# Matching a helical minibinder to a mixed polar and nonpolar surface

A surface that mixes nonpolar side chains with exposed loops poses a chemical problem: a binder must cover the hydrocarbon while replacing the hydrogen bonds that nearby polar groups lose when water is displaced. The target here, an XRE family transcriptional regulator from Niallia, presented such a surface to a 68-residue minibinder.

Target sequence: MDSISNVIGKNLENLRKSRGYSLDKAAELTGVSKAMLAQIEKGKSNPTVSTLWKIAMGLQVSFSYFMTENATTVKKVRFKDIEPFKDDSNHYRLFSLFPYHPEKKFEVYTVELDAKTEHFSEKHAGEEYVFVGEGNIAIVIGEDKYHLEKGDALSFTSNRDHMYINTGDELATIFVLIYYPE

Starting binder sequence: SSEQKRRIEELKREILELARQNGENLEGVRLLIEYIKEVAGEDNYEKIIEQLEEFKDLLEIEQAMRRQ

A model of the two together, with the target as the first chain:
Amino acid sequence: MDSISNVIGKNLENLRKSRGYSLDKAAELTGVSKAMLAQIEKGKSNPTVSTLWKIAMGLQVSFSYFMTENATTVKKVRFKDIEPFKDDSNHYRLFSLFPYHPEKKFEVYTVELDAKTEHFSEKHAGEEYVFVGEGNIAIVIGEDKYHLEKGDALSFTSNRDHMYINTGDELATIFVLIYYPE
Amino acid sequence: SSEQKRRIEELKREILELARQNGENLEGVRLLIEYIKEVAGEDNYEKIIEQLEEFKDLLEIEQAMRRQ
């Protein structure tokens, strides 16, 4: 894990460059000297809260922006490196590809569902988007049943109990995105 | 002192509530609080309090700006 100073510096540099600003331009916008900005970007300075505030206001981002890793970087996720959540039966496996982040407001999973397996989900917040990668599934929402095959998708508001059913004789793989508008 | 430690916990709670009201990323705000403690020195309670009070003040200014 990078030090907090290195995270701040990487985020500042990435933000500045993504907007096409030179250090001179960033200094003009923030009221923080070019030399100080350069030291912060290199992780060689520990800016005060007041300095971070000036930078945030001048670059029009939130106070907390510099403390967390930003979505503007490329992130590759290797499925084989993910330790899944498994239910008691081990017939339902949930792999977190992109965990929830408050600024992005979504999370993404791969779900493996063994042949002839049902998985019940209690109602929860969000809008759920389901994509079938392999196999055949049914999704039960209330009394309605929606059949999906490879390549199909379904979206629904997750404010009702729902069930995933693998109706086939082989492993089903689905991708689930949950978006939280609030 | 025990009083200073209580003040620090009070400030942290107030900062997090202001941050929530302002729509700030709360994980990021918690990290900024930890950053303040690291830079000030974990036992330098007076410096930590000074920096947390400044942080709180800046969040209040930000809140007032957003309401316009």

All structures and outcomes were computed, and none was verified experimentally. Each design was made by mutating the baseline, the best binder up to that point.

## 1. E to W at position 24

Binder loop residue E24, here mutated to W, had touched target F63 and hydrogen-bonded to the S64 side chain and the F63 and S64 backbone. The design was predicted to be a far weaker hit than the baseline and was discarded. W24 found no lasting contact and the binder shifted, probably because an indole could not replace the carboxylate as a hydrogen-bond acceptor.

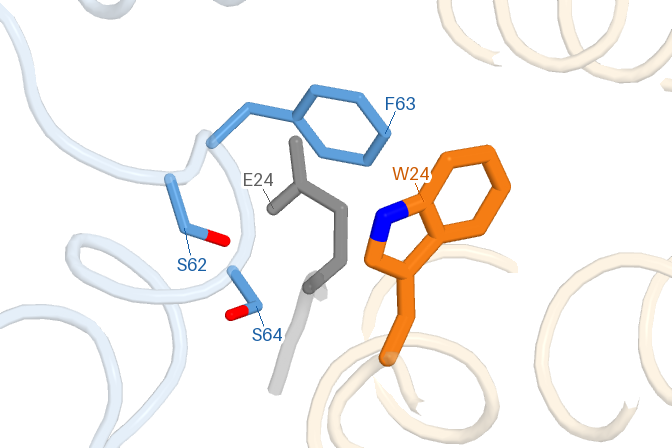
E to W at position 24, with the old side chain gray, the new one orange and target S62, F63 and S64 blue. Throughout, dashed lines are the polar contacts of just the one model drawn; the discussion ignores those that don't recur across predictions.

## 2. N to K at position 25 and Y to V at position 35

Binder N25, which touched target E103 and hydrogen-bonded through its backbone to S64, became K. Binder Y35, which lay against target I4, I8, N46, P47 and M67 and hydrogen-bonded to the P47 backbone, became V. With both in place, the modelled binder appeared to underperform the baseline severely, and neither was kept. K25 preserved the backbone bond, but V35 reached only target I4. Loss of the tyrosine was the likelier cause, although the mutations were not separated.

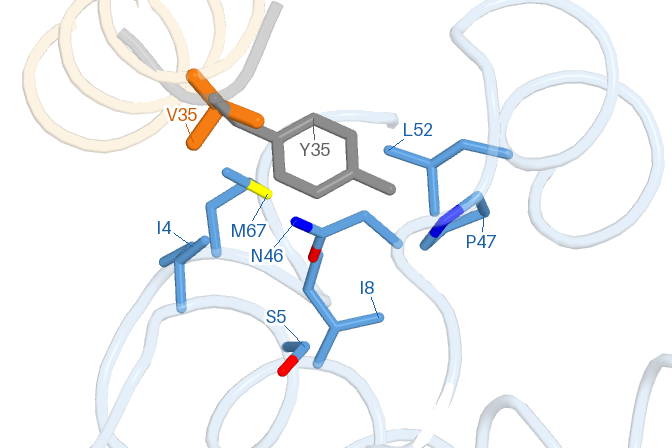
Y to V at position 35, near target I4, I8, N46, P47 and M67.

## 3. E to M at position 24

Binder E24, the hydrogen-bonding partner of target F63 and S64, was changed to M. When introduced, this mutation greatly impaired predicted binding, and the baseline stood. M24 only grazed target S64. Since methionine resembles glutamate in size, missing polar bonds explained the results at this position better than bulk did.

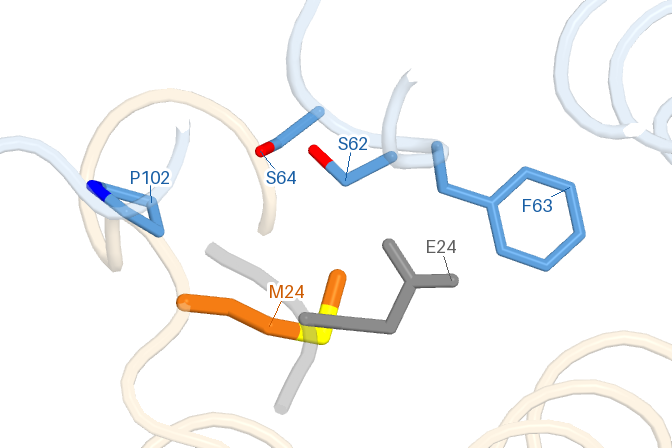
E to M at position 24, beside target S62, F63, S64 and P102.

## 4. L to F at position 58

In the binder's third helix, L58 rested against target V49, W53 and F63 before its mutation to F. With this change, predicted binding held roughly steady, and L58 was retained. The ring added target S50 and binder Q51 engaged V49, but binder E24 lost target F63 and binder F55 lost V49. These gains and losses may have cancelled.

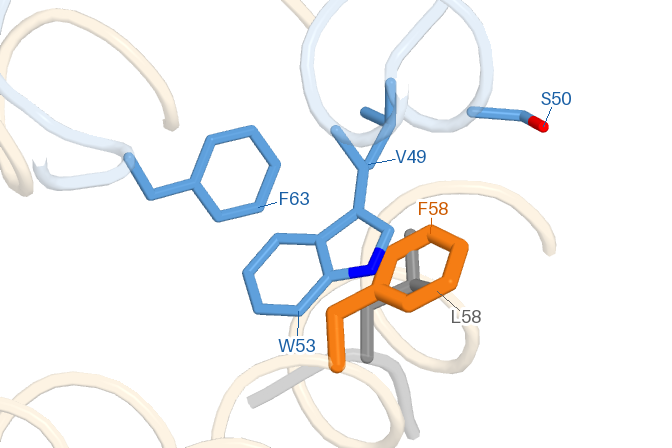
L to F at position 58, among target V49, S50, W53 and F63.

## 5. E to R at position 24 and L to R at position 31

Arginine replaced both binder E24, which bonded to target F63 and S64, and binder L31, which touched target M67. The result was a much weaker predicted hit than the baseline and was set aside. R31 kept the M67 contact, hydrogen-bonded to its backbone and formed a salt bridge with target E69, whereas R24 merely brushed target S62. As the single mutations suggested, losing E24 could have accounted for the decline.

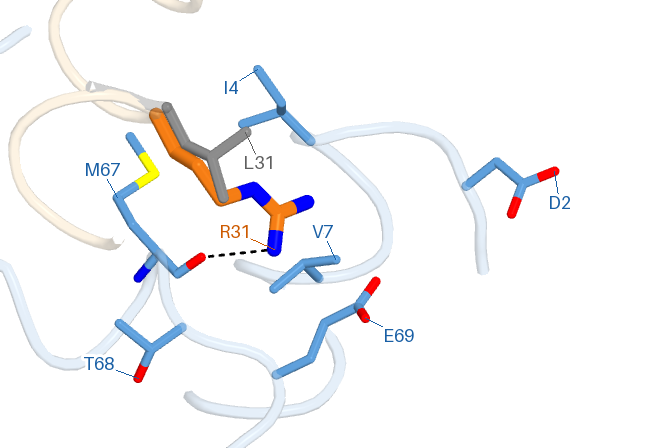
L to R at position 31 near target M67, T68 and E69, with the old binder superposed on the new pose.

## 6. E to Q at position 54

Binder E54, only marginally in contact with target S50, became Q. With Q54 in place, the modelled binder appeared to match the baseline, which was left unchanged. The amide skimmed target V49 and S50, suggesting that charge mattered little at this peripheral position.

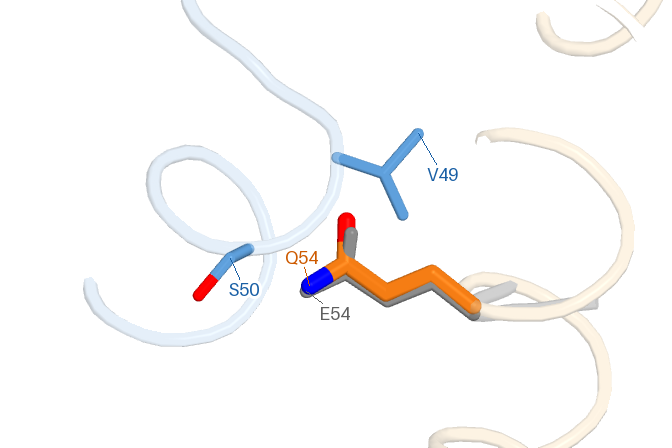
E to Q at position 54, beside target V49 and S50.

## 7. V to L at position 39 and F to A at position 55

Binder V39, in contact with target N46, became L, while binder F55, against target V49 and F63, became A. Introduced together, the mutations improved predicted binding and formed the new baseline. L39 still met N46, and A55 was left almost out of reach of its partners. Binder E24 gained a hydrogen bond to target S62 but ceased to lie against F63, and binder Y35 reached target L52. The interface may have settled more favorably, though neither mutation could be credited alone.

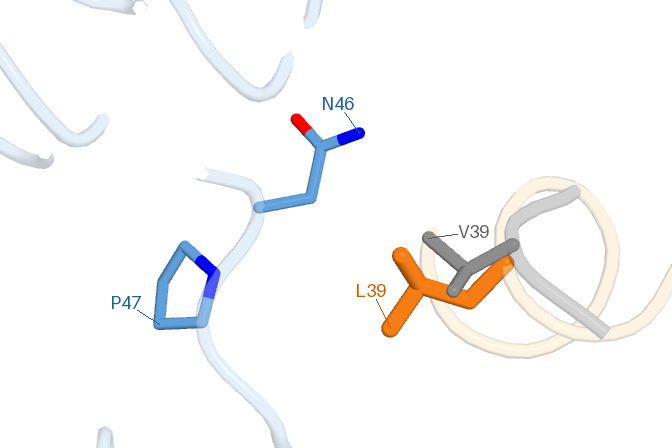
V to L at position 39, beside target N46 and P47.

## 8. V to E at position 29

Binder V29, which lightly touched target S64 from the second helix, was mutated to E. Predicted binding weakened, and the mutation was dropped. E29 hydrogen-bonded to S64, but binder E24 lost its bonds to target S62, F63 and S64. The new carboxylate probably competed with the existing one for the same loop.

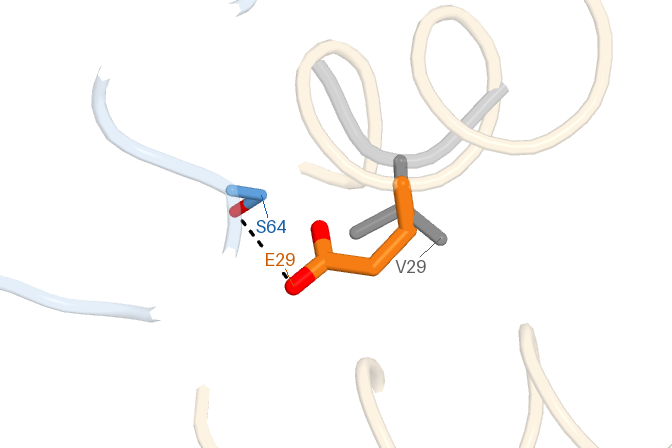
V to E at position 29 near target S64, with the old binder overlaid on the new pose.

## 9. E to D at position 38 and L to R at position 58

Binder E38, which grazed target I4, became D, and binder L58, against target V49, W53 and F63, became R. This design was a weaker predicted hit than the baseline and was not kept. The pose shifted, D38 made no stable contact, R58 lost V49, and binder I61 parted from W53. A charge on this nonpolar patch was a plausible cause, although D38 may have contributed.

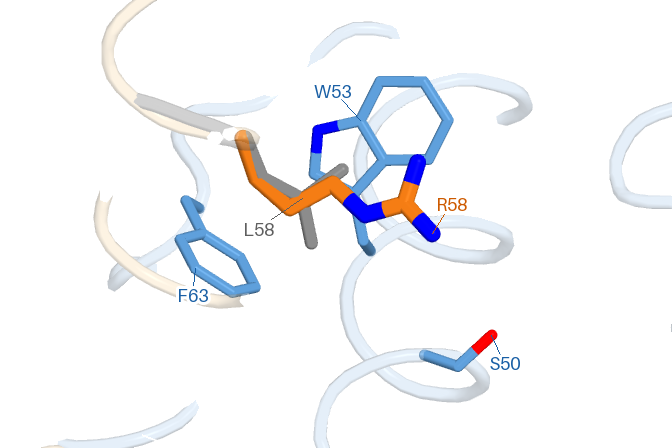
L to R at position 58 near target S50, W53 and F63, with the old binder superposed on the new pose.

## 10. A to M at position 55

Binder A55, which scarcely reached target V49 and F63, was changed to M. With M55 in place, the binder appeared roughly to match the baseline in the predictions, so alanine remained. Methionine made fuller contact with both residues, and binder E24 again lay against F63. Extra contact from position 55 apparently brought little net benefit.

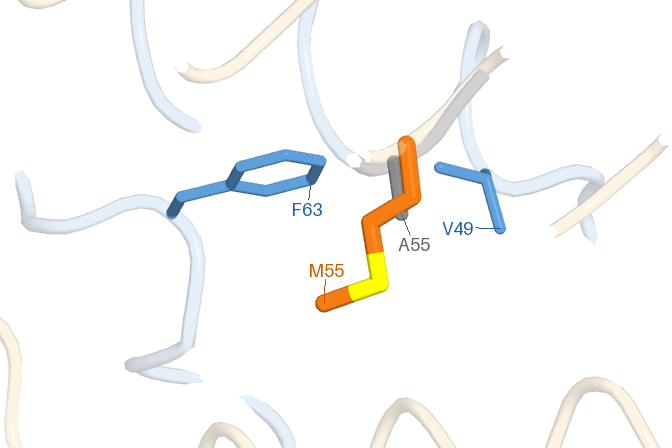
A to M at position 55, beside target V49 and F63.

## 11. L to N at position 32

Binder L32, seated against target F63 and M67, became N. When introduced, this mutation severely impaired predicted binding and was rejected. The binder could no longer be placed reliably, so its contacts could not be interpreted. An amide between these nonpolar side chains would probably have shed water without gaining compensating hydrogen bonds.

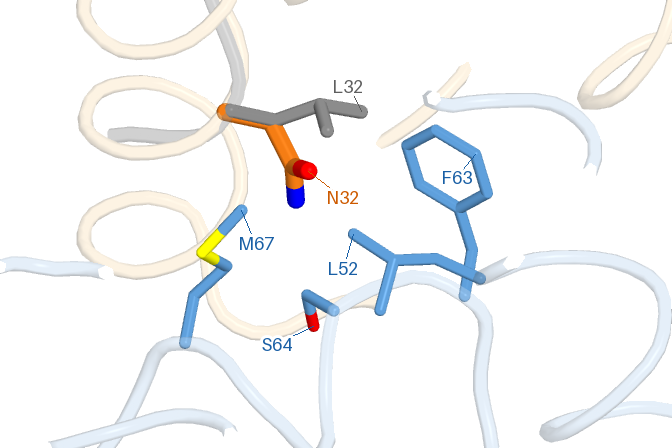
L to N at position 32, with target L52, F63, S64 and M67.

## 12. E to L at position 34

Binder E34, in faint contact with target I4, was mutated to L. Computed binding held about steady, and the baseline stood. L34 lay more fully against I4, but the contact was perhaps too peripheral to matter.

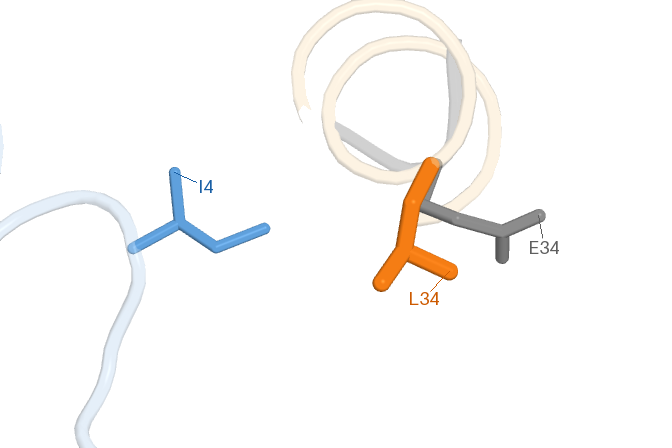
E to L at position 34, beside target I4.

## 13. L to F at position 58, alongside L39 and A55

Binder L58, still touching target V49, W53 and F63, was again changed to F. The design was a stronger predicted hit than the baseline and replaced it. F58 added target S50 as before, while binder A55 met target F63, binder E62 hydrogen-bonded to the F63 backbone, and binder M65 reached target M57. The smaller residue at position 55, one helical turn away, may have given the ring room it lacked in design 4, although position 39 also differed.

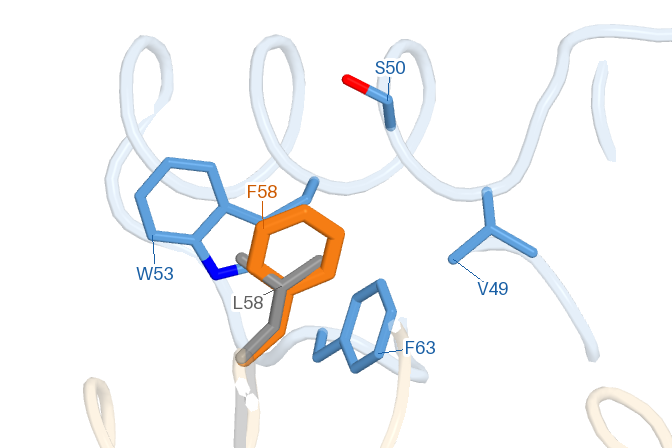
L to F at position 58 among target V49, S50, W53 and F63, with the old binder overlaid on the new pose.

## 14. R to L at position 66

Binder R66, which just brushed target Y100, became L. With L66 in place, the modelled binder appeared to outbind the baseline, and the mutation was carried forward. L66 had no persistent target contact, although binder E24 now lay against target S62 and F63. The contacts at position 66 did not explain the gain.

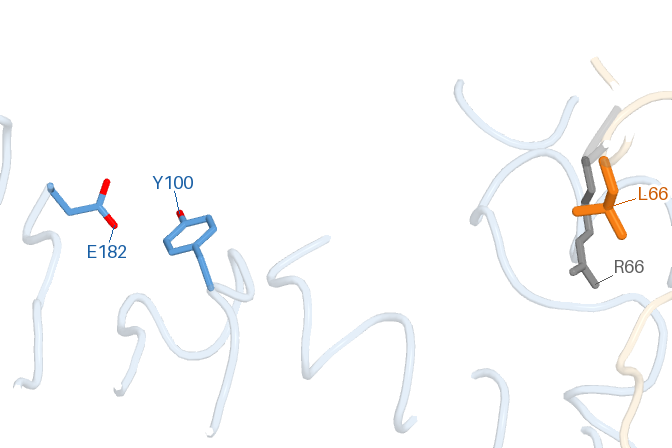
R to L at position 66, with target Y100 and E182.

## 15. E to Q at position 62

Binder E62, which touched target W53 and hydrogen-bonded to the F63 backbone, was changed to Q. When introduced, the mutation had essentially no effect on predicted binding, and E62 was kept. Q62 retained W53 but lost the hydrogen bond, while binder Y35 gained contact with target N46. That bond therefore seemed dispensable or readily offset.

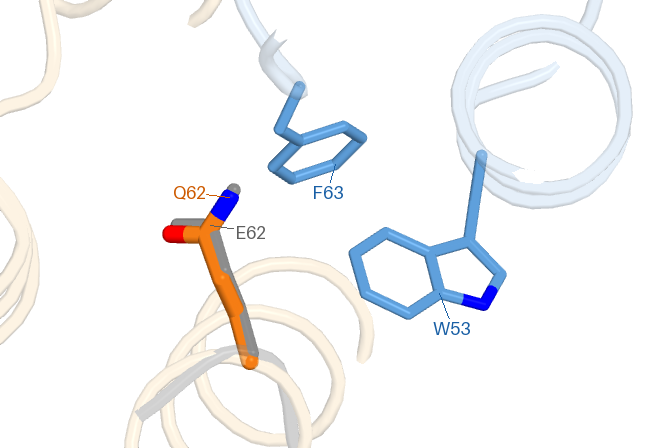
E to Q at position 62 near target W53 and F63, with the old binder superposed on the new pose.

## What the predictions favored

The best binder overall was design 14, predicted to bind far better than the starting sequence. It carried V to L at position 39, F to A at position 55, L to F at position 58 and R to L at position 66.

Final binder sequence: SSEQKRRIEELKREILELARQNGENLEGVRLLIEYIKELAGEDNYEKIIEQLEEAKDFLEIEQAMLRQ

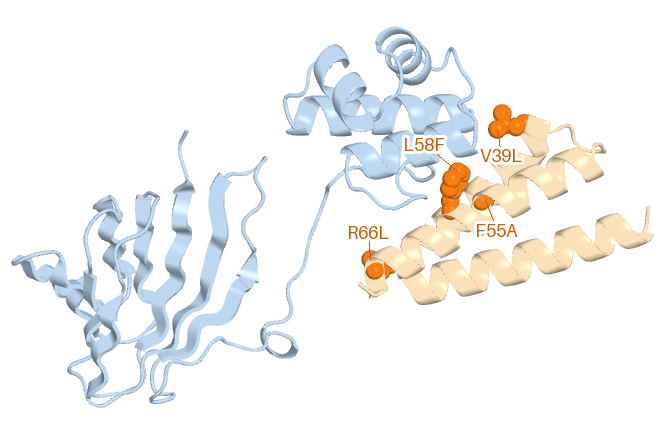
The final complex, with the target pale blue, the binder pale orange and side chains that differ from the start as orange spheres.

The predictions favored a polar anchor beside a broad nonpolar contact. Binder E24 supplied the anchor by hydrogen-bonding to target S62, F63 and S64. On the binder's second helix, a nonpolar L32 covered target F63 and M67, while Y35 offered a large ring to target I4, I8, L52 and M67 and a hydrogen bond to the P47 backbone. Binder L31, I36 and L39 extended this face.

On the third helix, position 58 suited a hydrophobic side chain against target V49, W53 and F63, with phenylalanine preferred only once L39 and A55 were present. Binder L59, I61 and M65 added nonpolar contacts, and leucine was favored over arginine at position 66 for reasons that remained unclear. Positions 34, 54, 55 and 62 tolerated the single mutations tried.

The predictions argued against replacing E24, placing a competing carboxylate at position 29 or making position 32 polar. On the less certain evidence of paired mutations, they also disfavored shrinking Y35 or putting a positive charge at position 58.